# Refining a minibinder against a bacterial radical SAM protein

The starting design is an 84-residue minibinder that lays a helix, a long loop and several strands against a bacterial radical SAM core domain-containing protein.

Target sequence: MLGAVLSKILEGIAMVHELGFWLEIVTLVIPGFNDSDEELRQIAKFLVSISPDIPWHVTAFHKDYKMTDPDNTPAETLMRAAQIGYDAGLHFVYTGNLPGMTGRYENTYCSGCGALLIERYGFAILQNRLRDGHCPDCGRAIPGVWKI

Starting binder: MSAAEFVVDRFAELLGLDDLVEPVPAPPPDSPHVEGRFEVFRYRFRISDDDGDDTDVDLDIVVSDRPRKAALIAVLVPVRRRRR

Folding the sequences together gives this model.
């Protein structure tokens, strides 16, 4: 089934990370297809096995007027998925495509001390406390592609 | 060879997808971890299993001209319904 093909995609992700490219993973959460806790946990643990610093985005599915199957992704589903990511050990997890509906799960927190670094509301950055890619409170370098 | 082409070639090699990679324009990524100006190339893979179920996997390849490294944002869309 999809297991062997999925395994190859996961190998490619690991390879890209090993080659030193910046990597972020986006999972489109589709109700009734990939929204089970076990599937989400497997994705998160795979990412942690590569690096807990890989940002993981869990984003909402919105059906259009012609869709006959999956419903829109509820906010509580994305919040549950994001918490699964944190519980698995990921340092940076984000909900997407439901601006203002998922609270703390739009923000960036320091992987060292837990400080709020970037406060977001959908697309808007309300506050960004990073100093040259570092946490202003504990000095930890935060992974990213920062302006030179 | 650009960083994006290199990454695409490596994925195509792993997946055996010689002629299914087709870049399409995509909006810039919404990530707090990436600063600077970049272009996004979305590559969509169509993968079929033995049961005839298709899965689309989106691979966004972000190219930054500072510091000239590709940033990769992959979209894992594991479900493509077979039509009823």
């Amino acid at each position: 089934m999809l297991g062997a093909v999925l395994s190859k995609i996961l190998e490619g992700i690991a390879m890209v990370h090993e080659l030193g490219f910046w990597l972020e993973i986006v999972t489109l959460v589709i109700p009734g297809f990939n929204d089970s806790d076990e599937e989400l946990r497997q994705i998160a643990k795979f990412l942690v096995s590569i690096s807990p610093d890989i940002p993981w985005h869990v984003t909402a599915f919105h059906k259009d007027y012609k869709m006959t199957d999956p419903d829109n992704t509820p906010a509580e589903t994305l919040m549950r998925a994001a918490q699964i990511g944190y519980d698995a050990g990921l340092h940076f997890v984000y909900t997407g495509n439901l601006p203002g509906m998922t609270g703390r799960y739009e923000n960036t927190y320091c992987s060292g001390c837990g400080a709020l670094l970037i406060e977001r509301y959908g697309f808007a950055i309300l506050q960004n406390r990073l100093r040259d890619g570092h946490c202003p409170d504990c000095g930890r370098a935060i992974p990213g592609v920062w302006k030179i | 060879m650009s960083a994006a082409e290199f990454v695409v070639d490596r994925f195509a090699e792993l997946l055996g997808l010689d002629d299914l990679v087709e870049p399409v324009p995509a909006p810039p990524p919404d990530s707090p971890h990436v600063e600077g100006r970049f272009e996004v190339f979305r590559y969509r893979f169509r993968i079929s299993d033995d049961d005839g179920d298709d899965t689309d996997v989106d691979l966004d390849i972000v190219v930054s001209d500072r510091p000239r490294k590709a940033a990769l944002i992959a979209v894992l869309v594991p479900v493509r319904r077979r039509r009823r």

Every structure and outcome here is a computed view of the interface, with nothing measured in a laboratory.

The binder's helix rests on a largely nonpolar surface, with Phe11 against target Gly12, Ile13 and Val16. In the long loop, binder His33 nestles among target Trp22, Pro55, Phe92 and Tyr94, while binder Asp30 forms a salt bridge with target Arg120. The third strand runs beside a target strand, joined by backbone hydrogen bonding between binder Leu76 and target Val26.

Each round makes substitutions in the running best, initially this binder, and is compared with it.

## Round 1: Arg68Val, Leu76Ile, Pro78Lys

With valine in place of Arg68, isoleucine in place of Leu76 and lysine in place of Pro78, the design ranks higher. Loop position 68, previously without a stable partner, now meets target Phe21. On the third strand, Ile76 lies against target Val26, and Lys78 reaches target Leu28.

Backbone bonding to target Val26 passes from binder position 76 to Val75, while binder Ala71 and Ile73 pair with target Trp22 and Glu24. This longer strand pairing plausibly explains the gain, though no single substitution can be credited. All three are carried forward.

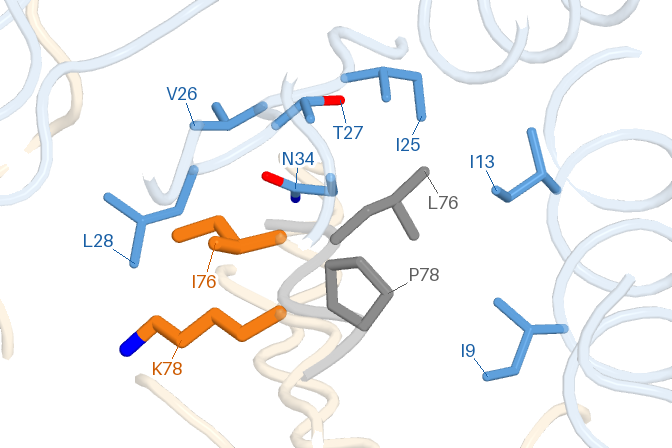
Isoleucine in place of Leu76 and lysine in place of Pro78 near target Val26 and Leu28, with old side chains gray, new ones orange and target residues blue. Dashes in these pictures mark polar contacts in a single prediction; the discussion ignores those that don't recur across predictions.

## Round 2: Glu35Leu, Val77Ile

Leucine in place of Glu35 and isoleucine in place of Val77 leave predicted affinity about level. Like the glutamate, Leu35 bonds through its backbone to target Val145 and leans on target Trp146, so its charge may matter little. Strand position 77 only grazes the target with either side chain. Neither substitution is kept.

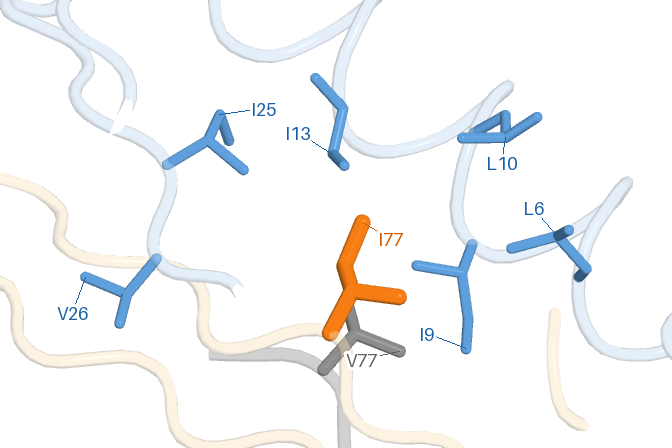
Isoleucine in place of Val77, near target Leu6, Ile9 and Val26.

## Round 3: Ser31Ala, Pro32Ser, Thr55Leu

The ranking hardly moves with alanine in place of Ser31, serine in place of Pro32 and leucine in place of Thr55. The loop neighbors trade jobs: Ser32 takes over the hydrogen bond to target Glu24, and Ala31 inherits the packing against target Tyr94 and Arg120. That exchange may explain the tie. On the second strand, Leu55 contacts target Val5. The running best stands.

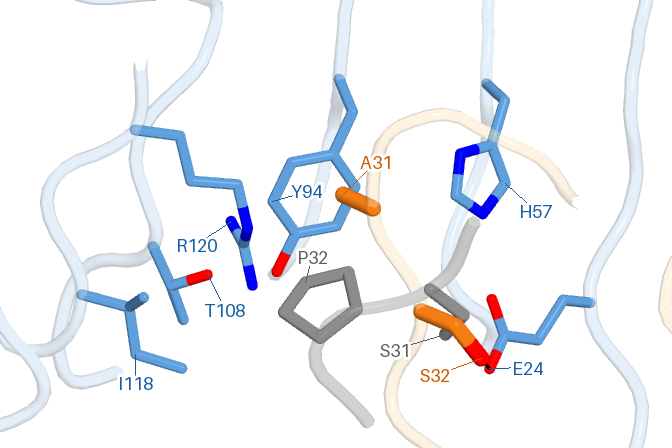
Alanine in place of Ser31 and serine in place of Pro32, with target Glu24, Tyr94 and Arg120.

## Round 4: Arg10Ala, Phe11Val

Predicted affinity falls with alanine in place of Arg10 and valine in place of Phe11. Ala10 gives up the arginine's contact with target Met15. Val11 leaves target Gly12, Ile13 and Val16 for target Phe21 as the binder shifts position. The shorter side chains probably cannot fill the space between the two helices, and both are discarded.

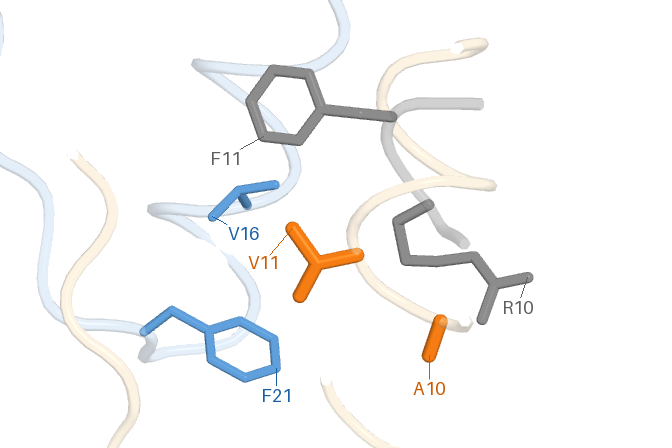
Alanine in place of Arg10 and valine in place of Phe11 near target Val16 and Phe21, with the old binder overlaid on the new pose.

## Round 5: Val34Ala, Lys78Leu

A design with alanine in place of Val34 and leucine in place of Lys78 is inferior by the score. In the loop, Ala34 merely brushes target Val145, where the larger valine sits snugly. Leu78 loses target Leu28, and the third strand loses backbone bonds to target Trp22 and Val26. Either region could account for the decline, and the pair is dropped.

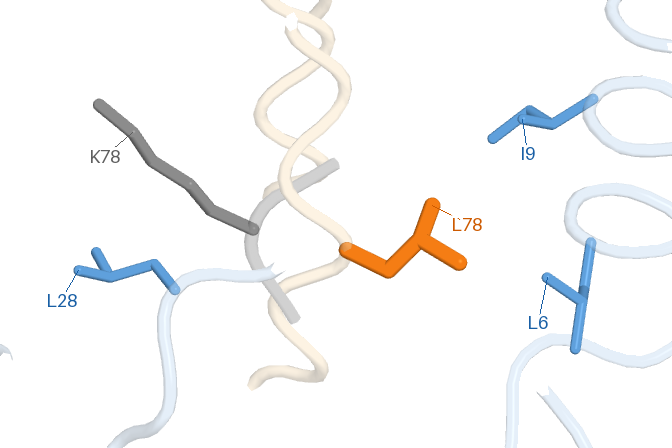
Leucine in place of Lys78, with target Leu6, Ile9 and Leu28.

## Round 6: Leu14His, Lys78Ile

Histidine in place of Leu14 and isoleucine in place of Lys78 produce a near tie. On the helix, His14 keeps the leucine's contact with target Glu11 and adds hydrogen bonds to that residue and the backbone of target Lys8. Ile78, however, only skims target Leu28. The effects may cancel, or exposed hydrogen bonds may add little because water competes for them. The running best is unchanged.

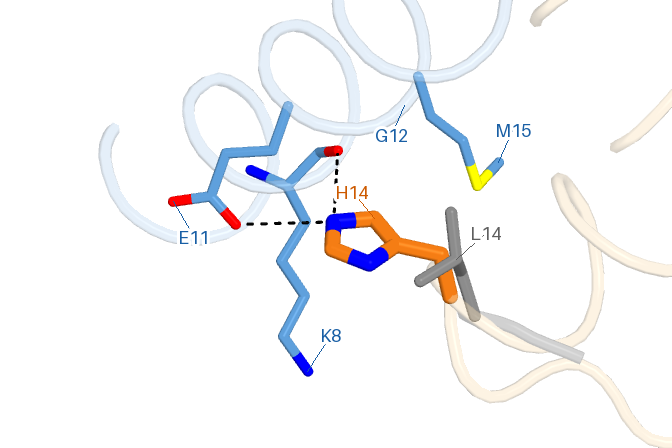
Histidine in place of Leu14, beside target Lys8 and Glu11.

## Round 7: Asp30Met, Val75Met, Arg81Tyr

With methionine in place of both Asp30 and Val75, and tyrosine in place of Arg81, the binder ranks lower. Met30 exchanges the salt bridge to target Arg120 for a backbone hydrogen bond and contact with target Phe123. Met75 loses the valine's packing against target Ile13 and Ile25, along with its backbone pairing. Near the binder's end, Tyr81 lets go of target Phe33.

Compact, branched valine favors strands, which makes its replacement a reasonable suspect, but the other losses could also contribute. None is retained.

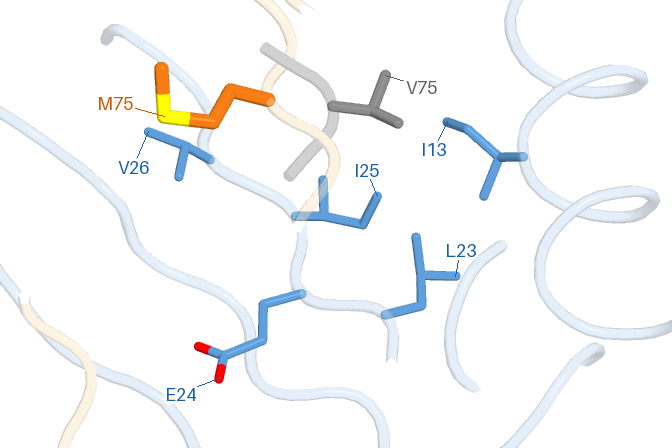
Methionine in place of Val75, near target Ile13, Ile25 and Val26.

## Round 8: Val57Ala, Arg81Tyr

Alanine in place of Val57, together with tyrosine in place of Arg81, lowers predicted affinity. On the second strand, Ala57 no longer reaches target Val5, and binder Leu59 parts from target Ile9. Tyr81 again loses target Phe33. Thinner nonpolar cover of the target helix may be responsible, although the tyrosine's share cannot be separated. Both are set aside.

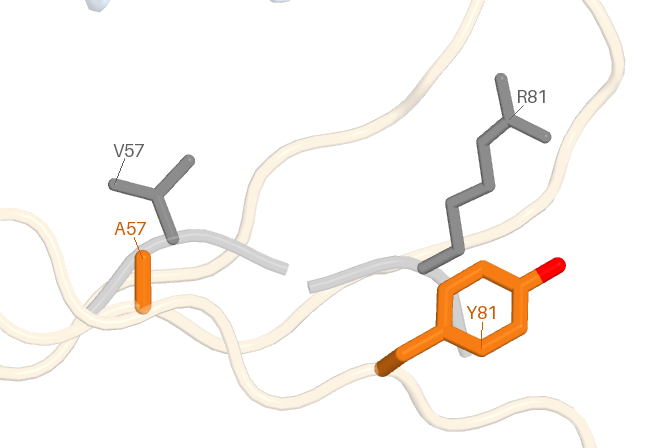
Alanine in place of Val57 and tyrosine in place of Arg81, with the old binder overlaid on the new pose and no target residue close enough to draw.

## Round 9: Asp30Leu, Arg66Met

The variant with leucine in place of Asp30 and methionine in place of Arg66 ranks lower. Leu30 touches target Phe123 and bonds to target Arg120 through its backbone, but cannot form a salt bridge. Loop residue Met66 settles against target Val145 and Lys147, whereas the arginine makes only glancing contacts.

Elsewhere, binder Leu59 loses target Ile9, and binder Val75 loses its backbone bond to target Val26. The added packing apparently fails to repay these losses, so the running best stays.

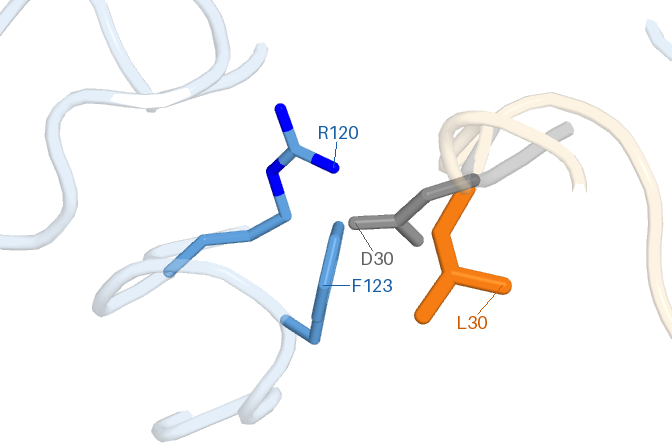
Leucine in place of Asp30, beside target Arg120 and Phe123.

## Round 10: Asp58Leu, Ala74Ile

Predicted affinity rises with leucine in place of Asp58 and isoleucine in place of Ala74. On the third strand, Ala74 only grazes target Glu24, whereas Ile74 rests on target Val26. Binder Phe38 also gains contact with target Val145 and Ile148.

A larger, strand-favoring side chain plausibly reinforces the pairing. Position 58 on the second strand has no lasting target contact before or after, so contacts do not explain any contribution it makes. Both substitutions join the running best.

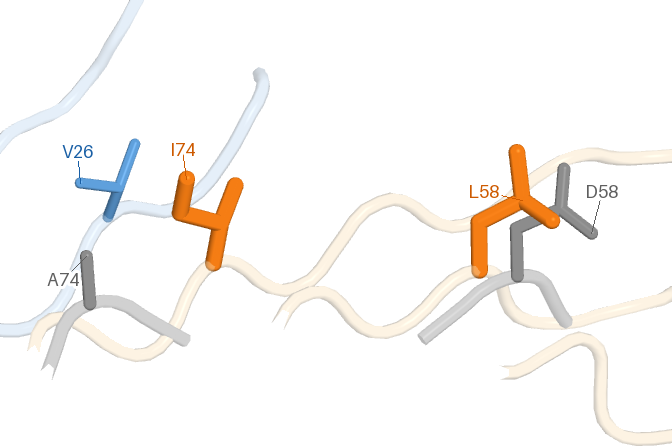
Isoleucine in place of Ala74 and leucine in place of Asp58, with target Val26 and the old binder overlaid on the new pose.

## Round 11: Phe11Leu, Ala70Gly

With leucine in place of Phe11 and glycine in place of Ala70, the design is far inferior by the score. Leu11 retains target Gly12, Met15 and Val16 but misses target Ile9 and Ile13. Gly70, at the start of the third strand, loses target Trp22, and the binder changes position.

As in round 4, a smaller residue at 11 accompanies a shifted pose, suggesting that the ring helps seat the helix. Flexible glycine may also loosen the strand. Neither is kept.

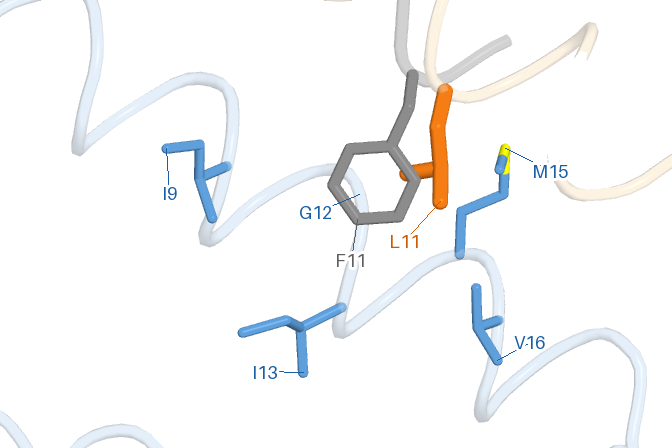
Leucine in place of Phe11, with target Ile9, Gly12, Ile13, Met15 and Val16.

## Round 12: Asp49Gly, Leu59Glu

Glycine in place of Asp49 and glutamate in place of Leu59 make predicted affinity fall sharply. On the first strand, Gly49 loses target Val5. Glu59 scarcely reaches target Ile9, which the leucine covers, and binder Phe11 loses that residue too. Bringing a charge to this nonpolar patch is probably costly. The pair is rejected.

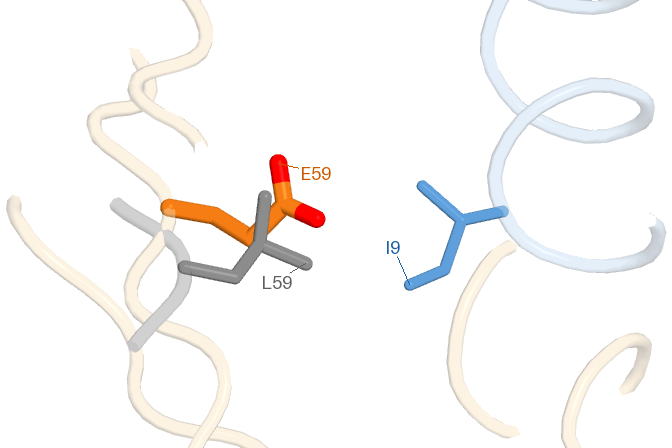
Glutamate in place of Leu59, next to target Ile9.

## Round 13: His33Tyr, Ser64Trp

Given tyrosine in place of His33 and tryptophan in place of Ser64, the binder ranks far lower. His33 fills its largely aromatic pocket while hydrogen bonding to target Tyr94 and the backbone of target Pro143 and Val145. Tyr33 gives all this up and lies against target Glu24, and binder Glu35 loses its backbone bond to target Val145.

Trp64, on the second strand, finds no stable partner. The likeliest reading is that tyrosine matches neither the size nor the bonding geometry of the pocket. Both substitutions are dropped.

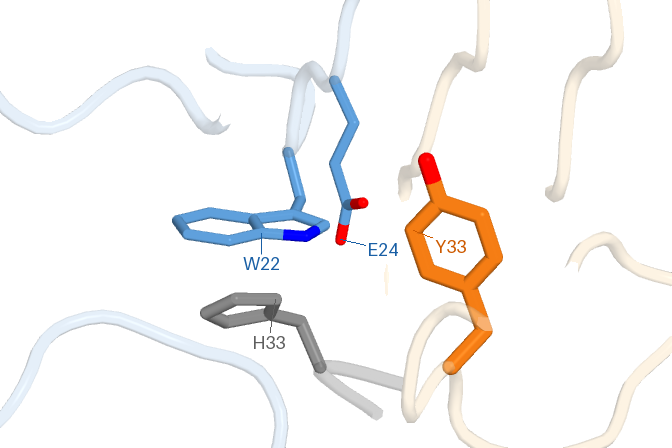
Tyrosine in place of His33 near target Trp22 and Glu24, with the old binder overlaid on the new pose.

## Round 14: Asp30Thr, Asp49Pro

Threonine in place of Asp30 and proline in place of Asp49 leave the ranking essentially unchanged. Thr30 touches target Phe123 just as the aspartate does in the running best. Pro49 loses target Val5 with no evident penalty, which points toward Glu59 as the main problem in round 12. Neither is adopted.

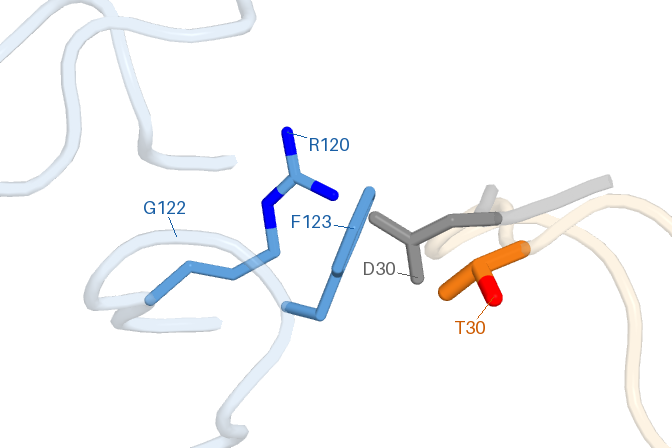
Threonine in place of Asp30, with target Arg120, Gly122 and Phe123.

## Round 15: Val7Ala, Leu72Met

The design with alanine in place of Val7 and methionine in place of Leu72 is superior by the score. On the helix, Ala7 keeps target Phe21 but releases target Val16. On the third strand, Met72 lies against target Glu24 and Val26, as the leucine does. No new contact appears to explain the gain. Both substitutions are carried forward.

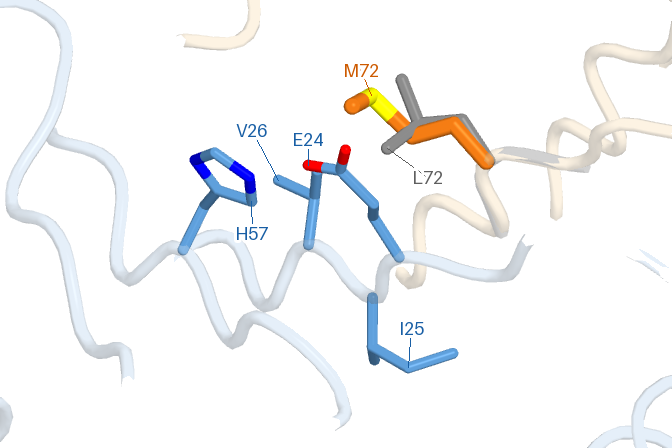
Methionine in place of Leu72, near target Glu24, Val26 and His57.

## Round 16: Pro32Ala, Ala70Pro

Predicted affinity falls steeply with alanine in place of Pro32 and proline in place of Ala70. Ala32 keeps target Tyr94 and swaps packing against target Arg120 for backbone hydrogen bonds to it and target Glu24. Pro70 moves its packing from target Trp22 to target Phe21, while bonding to the backbone of target Trp22.

Meanwhile, binder Asp30 loses its salt bridge, binder Phe11 loses target Met15, and binder Phe38 loses target Val145. Removing one proline and adding another may disturb the backbone more than the new bonds can offset. Neither is kept.

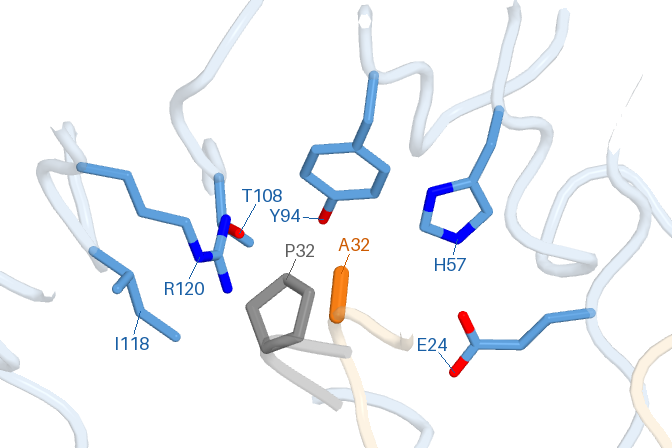
Alanine in place of Pro32, with target Glu24, Tyr94 and Arg120.

## The final design

The overall best comes from round 15 and ranks far higher than the start, with a confidently predicted interface. It carries Val68, Ile76 and Lys78 from round 1, Leu58 and Ile74 from round 10, and Ala7 and Met72 from round 15.

Final binder: MSAAEFAVDRFAELLGLDDLVEPVPAPPPDSPHVEGRFEVFRYRFRISDDDGDDTDVLLDIVVSDRPVKAAMIIVIVKVRRRRR

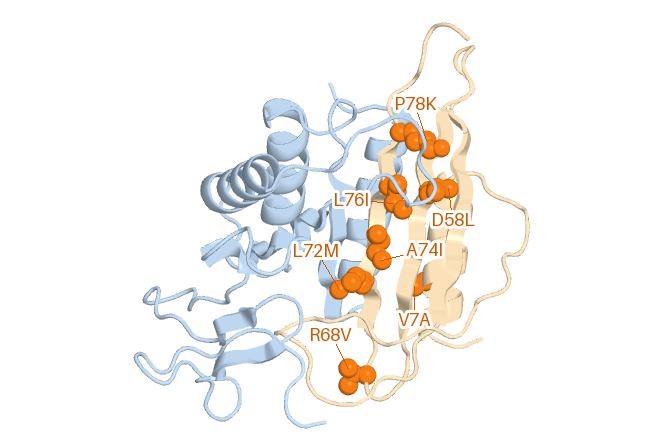
The final complex, with the target pale blue, the binder pale orange and side chains that differ from the start as orange spheres.

## What this target wants from a binder

The predictions favor a binder strand whose positions 71, 73 and 75 pair with the target backbone from Trp22 to Leu28. Branched nonpolar residues, isoleucine or valine, suit binder positions 73 to 76.

Against the target helix, they favor a large aromatic ring at binder position 11, supported by nonpolar Val57 and Leu59. In the binder's loop, they favor histidine at 33, flanked by proline and valine. Binder positions 14, 35, 55 and 77 appear more tolerant.

The changes to avoid are shrinking binder Phe11, putting a negative charge at 59, enlarging His33, and placing glycine or proline at 70. Designs with long nonpolar residues at 30, methionine at 75 or tyrosine at 81 also rank lower. Because every round combines substitutions, each single-position preference remains an inference.